Q: The target is the 16S rRNA (guanine(966)-N(2))-methyltransferase RsmD from an alphaproteobacterium, and the binder is a nanobody; residues are numbered sequentially along each chain.
Target sequence: MRIISGQYRGRKLLSPSNQDIRPTSDRMRETMFNILSHAPISLTGANVLDVFAGTGALGLEALSRGAAHVTFFDKHRPSLDLVKRNIALLQAEKKTRIKCVSAPILPRPTAQFNFIFLDPPYNLNVINETIISLKKSGYMAKDCLVIAEYAAANPIEFPDFLKVSTEKTYGEAHFSFLEVIS
Starting binder: QVQLVESGGGSVQAGGSLRLSCAASGYTSSINVFGWFRQAPGKEREGVAALLTENGRTYYADSVKGRFTVSLDNAKNTVYLQMNSLKPEDTALYYCAATTDDYAFLFLPESYSYWGQGTQVTVSA

Co-folded model of the target and the binder:
Amino acid sequence: MRIISGQYRGRKLLSPSNQDIRPTSDRMRETMFNILSHAPISLTGANVLDVFAGTGALGLEALSRGAAHVTFFDKHRPSLDLVKRNIALLQAEKKTRIKCVSAPILPRPTAQFNFIFLDPPYNLNVINETIISLKKSGYMAKDCLVIAEYAAANPIEFPDFLKVSTEKTYGEAHFSFLEVIS
Amino acid sequence: QVQLVESGGGSVQAGGSLRLSCAASGYTSSINVFGWFRQAPGKEREGVAALLTENGRTYYADSVKGRFTVSLDNAKNTVYLQMNSLKPEDTALYYCAATTDDYAFLFLPESYSYWGQGTQVTVSA
């Protein structure tokens, strides 16, 4: 796995030691972030949340492309240890934060986020519950963009407070880019 | 290259209905998103409806949701906008738009490469 663009471009990230942690492919991340580069809000200076961090590849790509700060949630300790090691490789400790969180159960937020990534394992059907919890707990900034990845075979109807800004199918994965209705 | 030609505009009284058509020609198999936009005098062009050709999903601006329906006839390469319960606020020049890009920001005119000339819809009080 490699950082695709930005200040850490070409840096190799540590891969999972077991198959319980499934990383998003470099090509899928490239597609997602190319779409984001045309979005009406910019990653530059943004506060980012990676809710199902896994390896941290999504959050670290956002950091590389100019996010000011990235917070990583995951419920699995091996995933968080891997994220911590990848942060250390990039010397990005000052711009990152890790917390053990079992979404959709969320702690009280310490910040609001401009970008929120939701890439749970496909066998967990938790995207809408997590979105509702994020909204209710106060995680979403006024101009927040939520990026949800889910199985293309299992389409999702999102809550009414979000509108689909764009979407993309890549193989068996589907990405929805969701804006908060103000 | 894609060409789009709208038709079906006209004058109608408030509460009435119109059906707009947009006939696509050229490299139509490459079209991934159709959009309907409108522009009232003195206002910016705004997105009204979008249809994704891959999966048939449709999206609507809040101002028209429940009143307007977008659909596609693949055999005729024609997208339709059924406009019901029309209001004077719906008076505008209506444009069909398309992109061959494999995504679009649905209500952002800059995401669309191909545009029709527009068809006028006028709704009387």
No binding has been measured here: the structures and every effect discussed are computed predictions. In the first round the parent is the starting binder, and the substitution is L106F, in the third CDR loop. Could you advise me whether it weakens or strengthens the binder's grip on the target?

A: Strengthens it, according to the prediction, so L106F joins the parent. Leu106 packs on the target's Ser165 and pairs with it backbone to backbone. Phe106 keeps that pairing and also covers Val164 and Thr166. The likely reason is size: a broad aromatic ring buries more of this strand than leucine does.

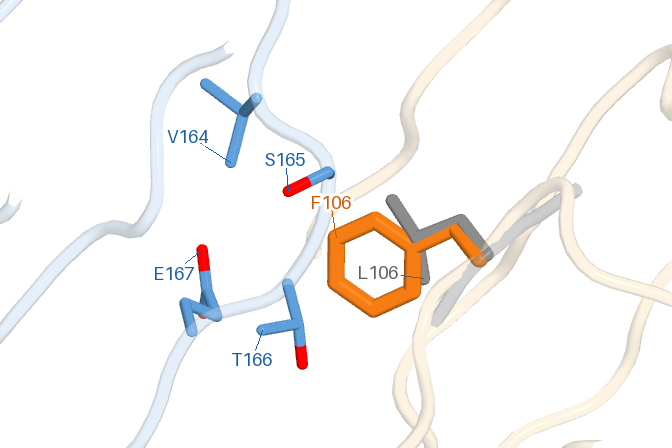
L106F, with the old side chain in gray, the new one in orange and the target's Val164, Ser165, Thr166 and Glu167 in blue. Here and below, any dashes link polar atoms that lie close in one sampled model; the text goes by what most predictions agree on, which may be fewer bonds.

Q: Next comes N55R+F105S, one substitution in the second CDR loop and one in the third. Does the pair hurt binding?

A: Yes, severely, by prediction; the parent stays as it is. The binder's Phe105 lies against a broad patch of the target: Ile35, His38, Ala39, Pro40, Ser165 and Thr166. Asn55 only grazes Glu167. With both changed, the model can't place the binder reliably. Serine is probably too small and polar to fill phenylalanine's place, but the round doesn't separate the two changes.

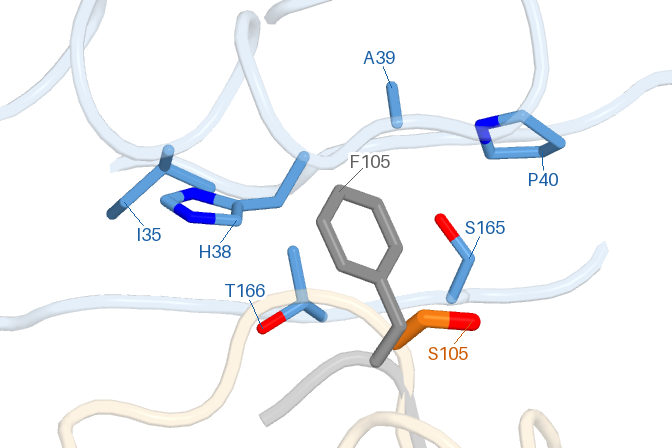
F105S laid onto the earlier design's pose, near the target's Ile35, His38, Ala39, Pro40, Ser165 and Thr166.

Q: If Y59L+F105G went into the binder, would the complex be more or less stable?

A: Far less stable, the prediction says, and the parent is kept. Tyr59, in the second CDR loop, packs on the target's Val164 and Glu167 and hydrogen-bonds to Glu167. Leucine can't make that bond with its side chain, and glycine has no side chain to replace the Phe105 ring. Either loss could matter; again no dependable pose remains, and the blame can't be divided.

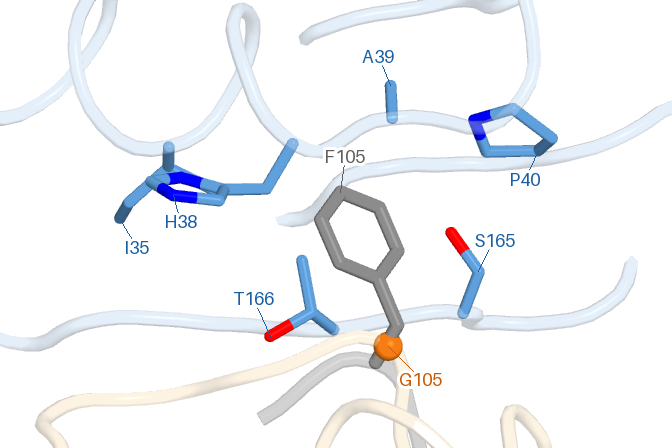
F105G laid onto the earlier design's pose, near the target's Ile35, His38, Ala39, Pro40, Ser165 and Thr166.

Q: Now position 59 alone. Is the Y59W variant worse at binding than the parent?

A: Yes, it is predicted to be worse, so Tyr59 stays. Trp59 still packs on Val164 and Glu167, but the hydrogen bond to Glu167 is gone. Elsewhere, the binder's Asp102 loses its salt bridge with the target's Lys168, while Tyr103 gains packing on His38. The lost polar contacts are the likely cause: an aromatic ring alone doesn't seem to be enough here.

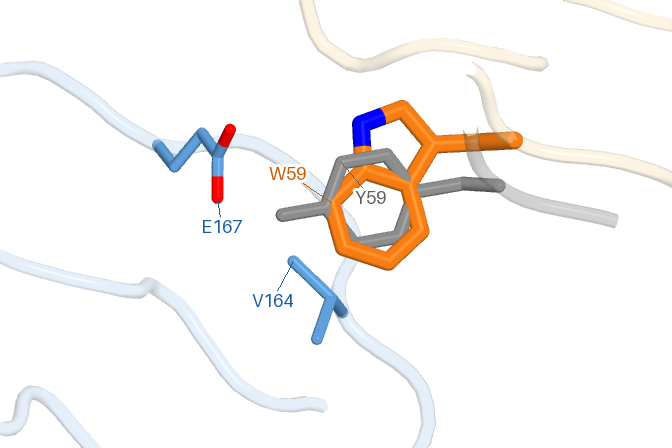
Y59W beside the target's Val164 and Glu167.

Q: We are deciding which designs to keep. Should the R57D variant, changed in the second CDR loop, bind the target worse than the parent?

A: Yes, much worse, as far as the model can tell; it is not carried forward. Arg57 forms a salt bridge with the target's Glu167 and a hydrogen bond to His174. Asp57 instead puts a negative charge close to Glu167's own. Attraction becomes repulsion, which is probably why this single substitution costs so much.

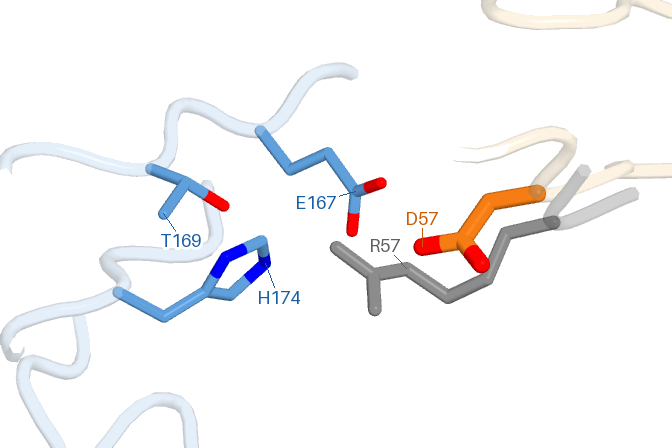
R57D near the target's Glu167, Thr169 and His174.

Q: Evaluate F34M, in the first CDR loop: better binder, worse binder, or equivalent?

A: Equivalent, by prediction, and the parent keeps Phe34. Neither side chain makes a steady contact with the target. Exchanging one nonpolar residue for another away from the interface plausibly leaves binding alone.

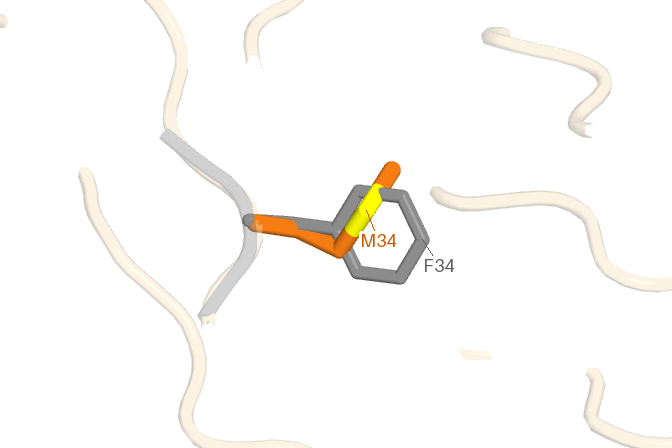
F34M, with no target residue close enough to be drawn.

Q: Could you tell me whether Y59L+A104R weakens or strengthens the grip on the target?

A: It is expected to weaken it greatly, so neither substitution is kept. Tyr59 brings its packing and its hydrogen bond to Glu167. Ala104, in the third CDR loop, contributes a hydrogen bond from its backbone to the target's Thr166. No reliable pose survives the double change. A long, charged arginine may crowd a spot that held a small alanine, but losing Tyr59 may matter as much.

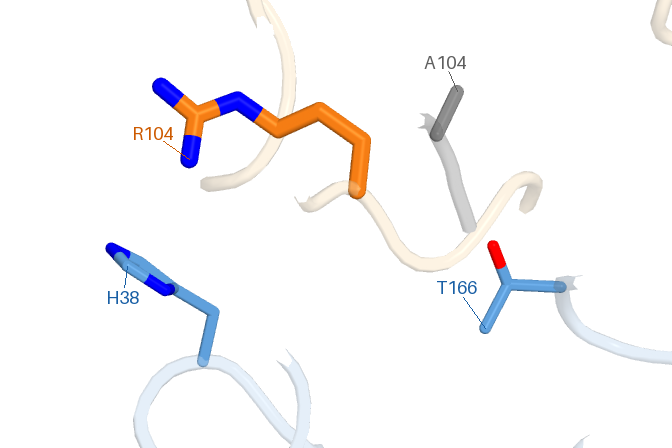
A104R near the target's His38 and Thr166.

Q: Next is F107Y+L108R, two neighbors in the third CDR loop. Does it hurt the binder's binding?

A: No, it is predicted to help, and both substitutions enter the parent. Phe107 makes only light contact with the target's Val164, and Leu108 with His38. In the new model, Tyr107 packs on Lys163 and Arg108 packs on Pro40. Two marginal contacts become fuller ones, which may explain the gain, though how much each contributes is unknown.

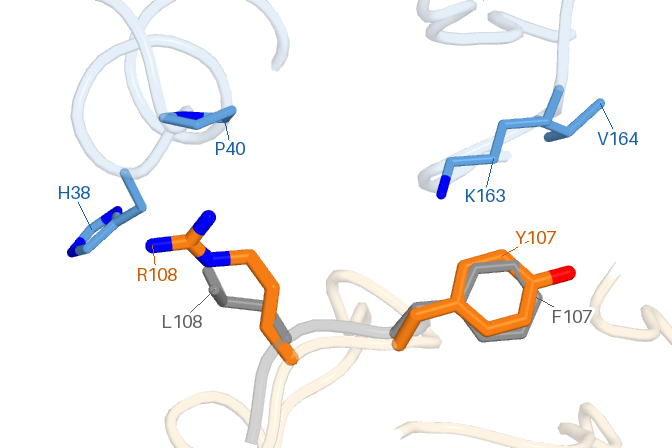
F107Y and L108R near the target's His38, Pro40, Lys163 and Val164.

Q: With V33L+Y103G in the binder, from the first and third CDR loops, would the complex be more or less stable?

A: About equally stable, on the prediction; the parent is unchanged. Residue 33 has no steady target contact either way. Tyr103 packs on the target's Ile35 and hydrogen-bonds to His38, whereas Gly103 only brushes Ile35 and Thr166. The binder also loses Arg57's hydrogen bond to His174 and one from Asp102's backbone to Lys168. Phe105 gains packing on Phe177, which may offset some of this.

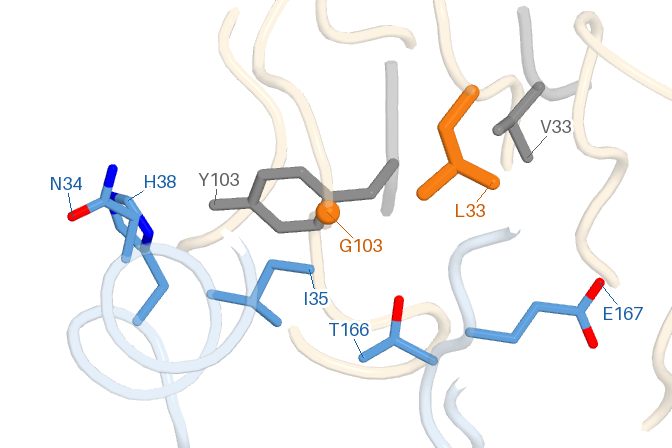
V33L and Y103G, with the target's Asn34, Ile35, His38, Thr166 and Glu167.

Q: Is the Y103G+F105R variant worse at binding than the parent?

A: Yes, far worse by prediction, so it is dropped. Y103G also featured in the previous round, where the overall effect was neutral, so suspicion falls on F105R. Phe105 sits on Ile35, His38, Ala39, Ser165 and Thr166. A charged arginine is probably a poor substitute on a patch with so much nonpolar surface, and the model finds no trustworthy pose.

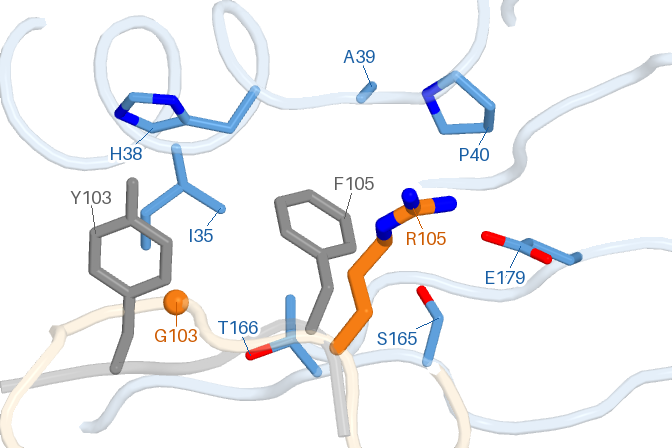
Y103G and F105R near the target's Ile35, His38, Ala39, Pro40, Ser165, Thr166 and Glu179.

Q: Should we expect the Y59T+Y103H variant to bind the target worse than the parent?

A: Yes, much worse, the prediction indicates, and the parent stands. Threonine keeps a hydroxyl at position 59 but loses the aromatic ring that packs on Val164 and Glu167. Histidine replaces the Tyr103 that touches Ile35 and His38. The pose is no longer dependable. The missing ring at 59 is a plausible cause, but the pair leaves that unproven.

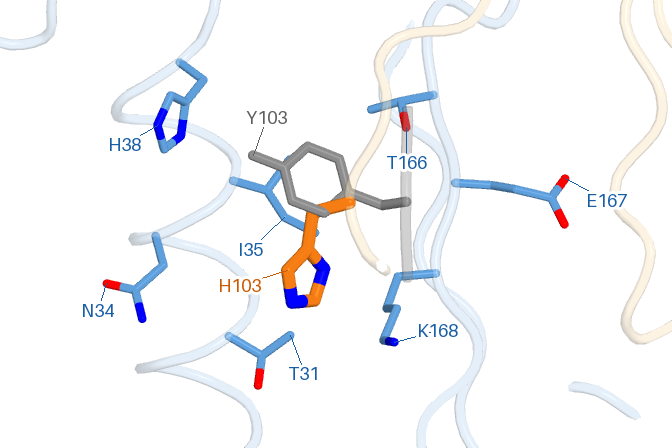
Y103H laid onto the earlier design's pose, near the target's Thr31, Asn34, Ile35, His38, Thr166, Glu167 and Lys168.

Q: Evaluate Y59I+D102E: better binder, worse binder, or equivalent?

A: A far worse binder, by prediction, and not carried forward. Ile59 only grazes Val164 and has no side-chain hydrogen bond to offer Glu167. Glu102 keeps the salt bridge with the target's Lys168, as its unchanged charge would suggest, but the backbone hydrogen bond there disappears. Leu52 also loses its packing on Glu167, and Phe106 its packing on Val164. New contacts from Tyr103 to His38 and Phe105 to Phe177 don't make up for this.

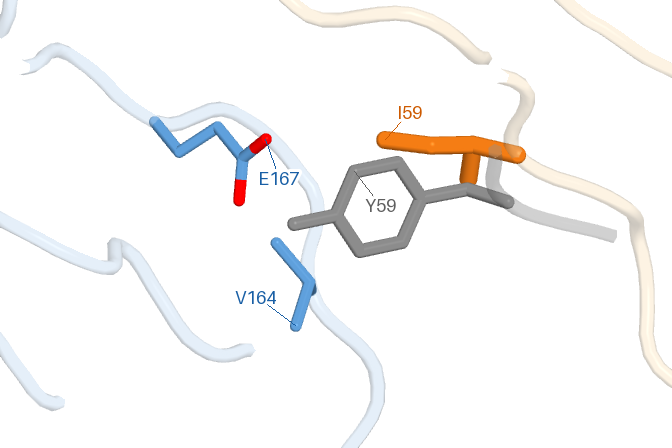
Y59I beside the target's Val164 and Glu167.

Q: Does R57Y+D102Y weaken or strengthen the binder's grip?

A: It weakens it greatly, in the model's estimate, so the parent keeps Arg57 and Asp102. Tyr57 merely skims Glu167, without arginine's salt bridge or its hydrogen bond to His174. Tyr102 packs on Lys168 but gives up aspartate's salt bridge. Tyrosine is uncharged at both places, so losing paired charges is a likely reason; the share owed to each position is unclear.

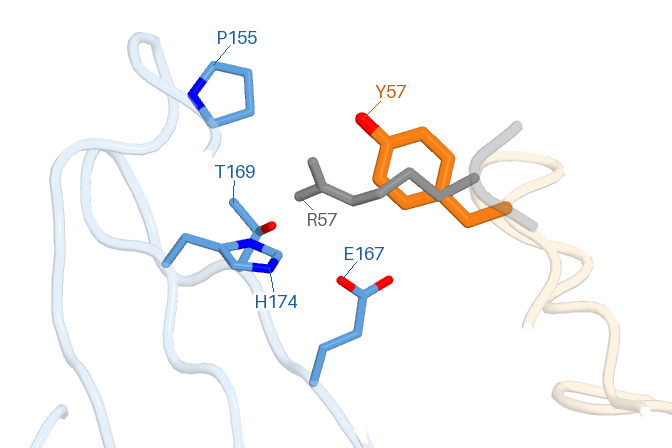
R57Y near the target's Pro155, Glu167, Thr169 and His174.

Q: Take Y103G on its own. Does it hurt binding?

A: No, binding is predicted to be essentially unchanged, and the parent keeps Tyr103. Gly103 gives up the packing on Ile35 and the hydrogen bond to His38. In exchange, Asp102 packs on Lys168, though its backbone hydrogen bond there is lost, and Phe105 reaches Phe177. Those gains may balance the losses. The result also strengthens the case against F105R in the earlier pair.

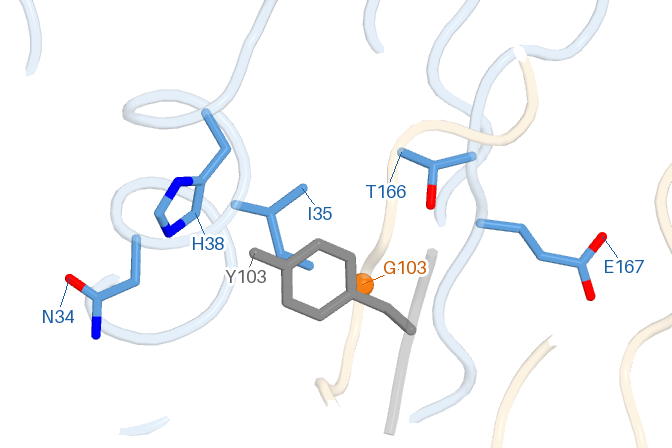
Y103G near the target's Asn34, Ile35, His38, Thr166 and Glu167.

Q: If L52I+Y107A went in, one substitution in each of the second and third CDR loops, would the complex be more or less stable?

A: Less stable, by prediction, so both are left out. Ile52 still packs on Glu167, as Leu52 does. Ala107 loses Tyr107's contact with Lys163, and Arg57 loses its hydrogen bond to His174. The small alanine probably can't reach Lys163, which makes Y107A the likelier culprit, but neither change is tested alone.

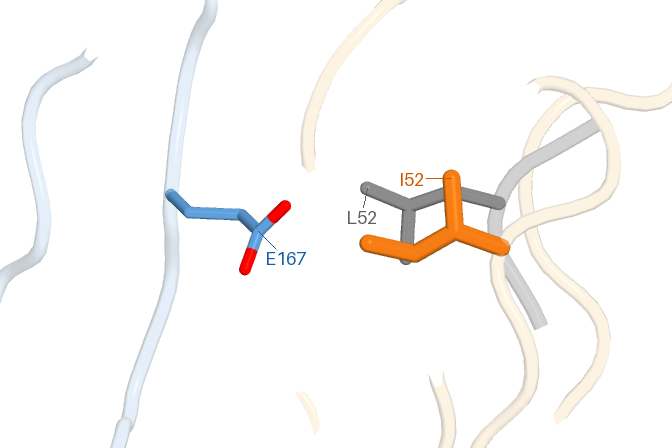
L52I beside the target's Glu167.

Q: Is Y103I+F105L worse at binding than the parent?

A: Yes, far worse on the prediction, and it is discarded. Position 103 tolerates glycine, though that doesn't prove it tolerates isoleucine. Leu105 is nonpolar like phenylalanine but lacks the flat ring that spans Ile35, His38, Ala39, Ser165 and Thr166. That may be why no confident placement remains.

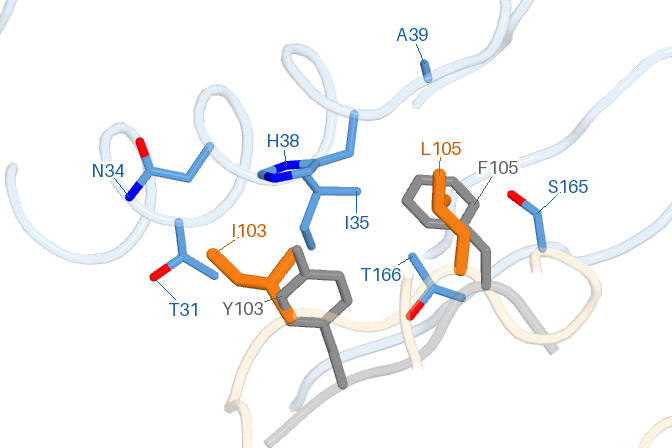
Y103I and F105L near the target's Thr31, Asn34, Ile35, His38, Ala39, Ser165 and Thr166.

Q: Should the N55S+D101S variant, changed in the second and third CDR loops, bind the target worse than the parent?

A: No, it is predicted to bind better, and it becomes the parent. The contacts don't clearly explain why. Asn55 barely meets Glu167, Ser55 has no steady contact, and residue 101 has none before or after. Tyr103 adds packing on Asn34 and His38, and Phe105 on Phe177, yet Arg57 loses its hydrogen bond to His174 and Asp102 loses both its links to Lys168.

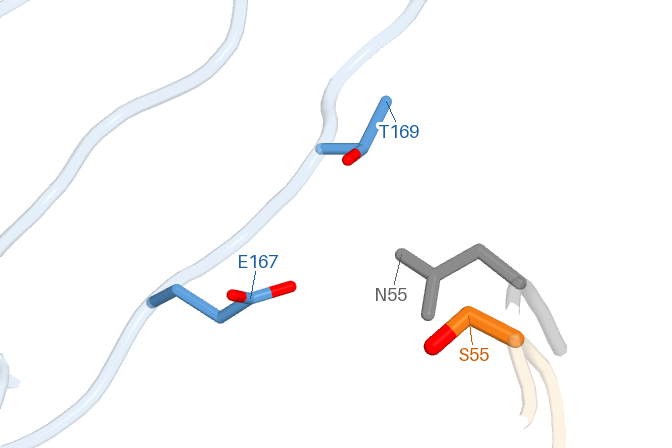
N55S near the target's Glu167 and Thr169.

Q: Which design is the overall best, and how does it compare with the start?

A: It is the last parent, carrying N55S+D101S+L106F+F107Y+L108R. It is predicted to bind far better than the starting binder, though its modelled interface earns only moderate confidence.
Final binder: QVQLVESGGGSVQAGGSLRLSCAASGYTSSINVFGWFRQAPGKEREGVAALLTESGRTYYADSVKGRFTVSLDNAKNTVYLQMNSLKPEDTALYYCAATTSDYAFFYRPESYSYWGQGTQVTVSA

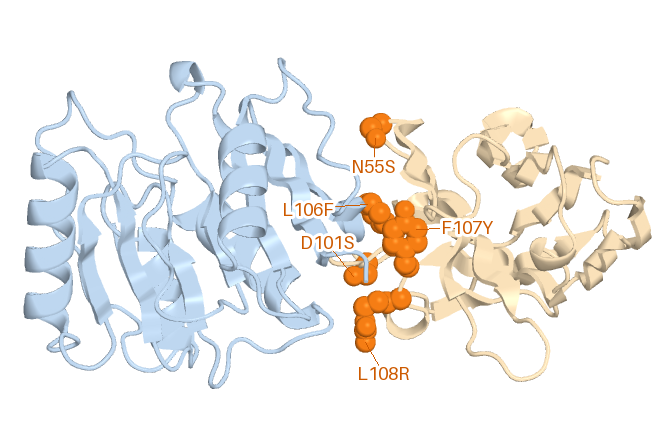
The whole final complex, with the target in pale blue, the binder in pale orange and the side chains that differ from the start as orange spheres.

Q: What, then, does this target want from a binder?

A: The predictions favor an aromatic third CDR loop laid along the target's 163–167 strand and the neighboring 35–40 region, with a charged and polar grip on Glu167 from the second.

At 105, keep phenylalanine: serine, glycine, arginine and leucine all appear only in pairs that fail badly, and the evidence is clearest against arginine. At 106, phenylalanine is favored over leucine. Tyr107 and Arg108 are favored together, their separate merits unknown. Ala104 helps through its backbone, and arginine there is doubtful.

At 59, tyrosine supplies both a ring and a hydrogen bond. Tryptophan alone is worse, and leucine, threonine and isoleucine occur only in failing pairs. At 57, use a positive charge to meet Glu167 and avoid a negative one; tyrosine is also suspect. Leu52 adds nonpolar packing on Glu167.

Position 103 is more forgiving, since glycine is neutral there. Asp102's salt bridge with Lys168 seems dispensable, because the best design lacks it. The benefit of Ser55 and Ser101 is predicted but remains unexplained.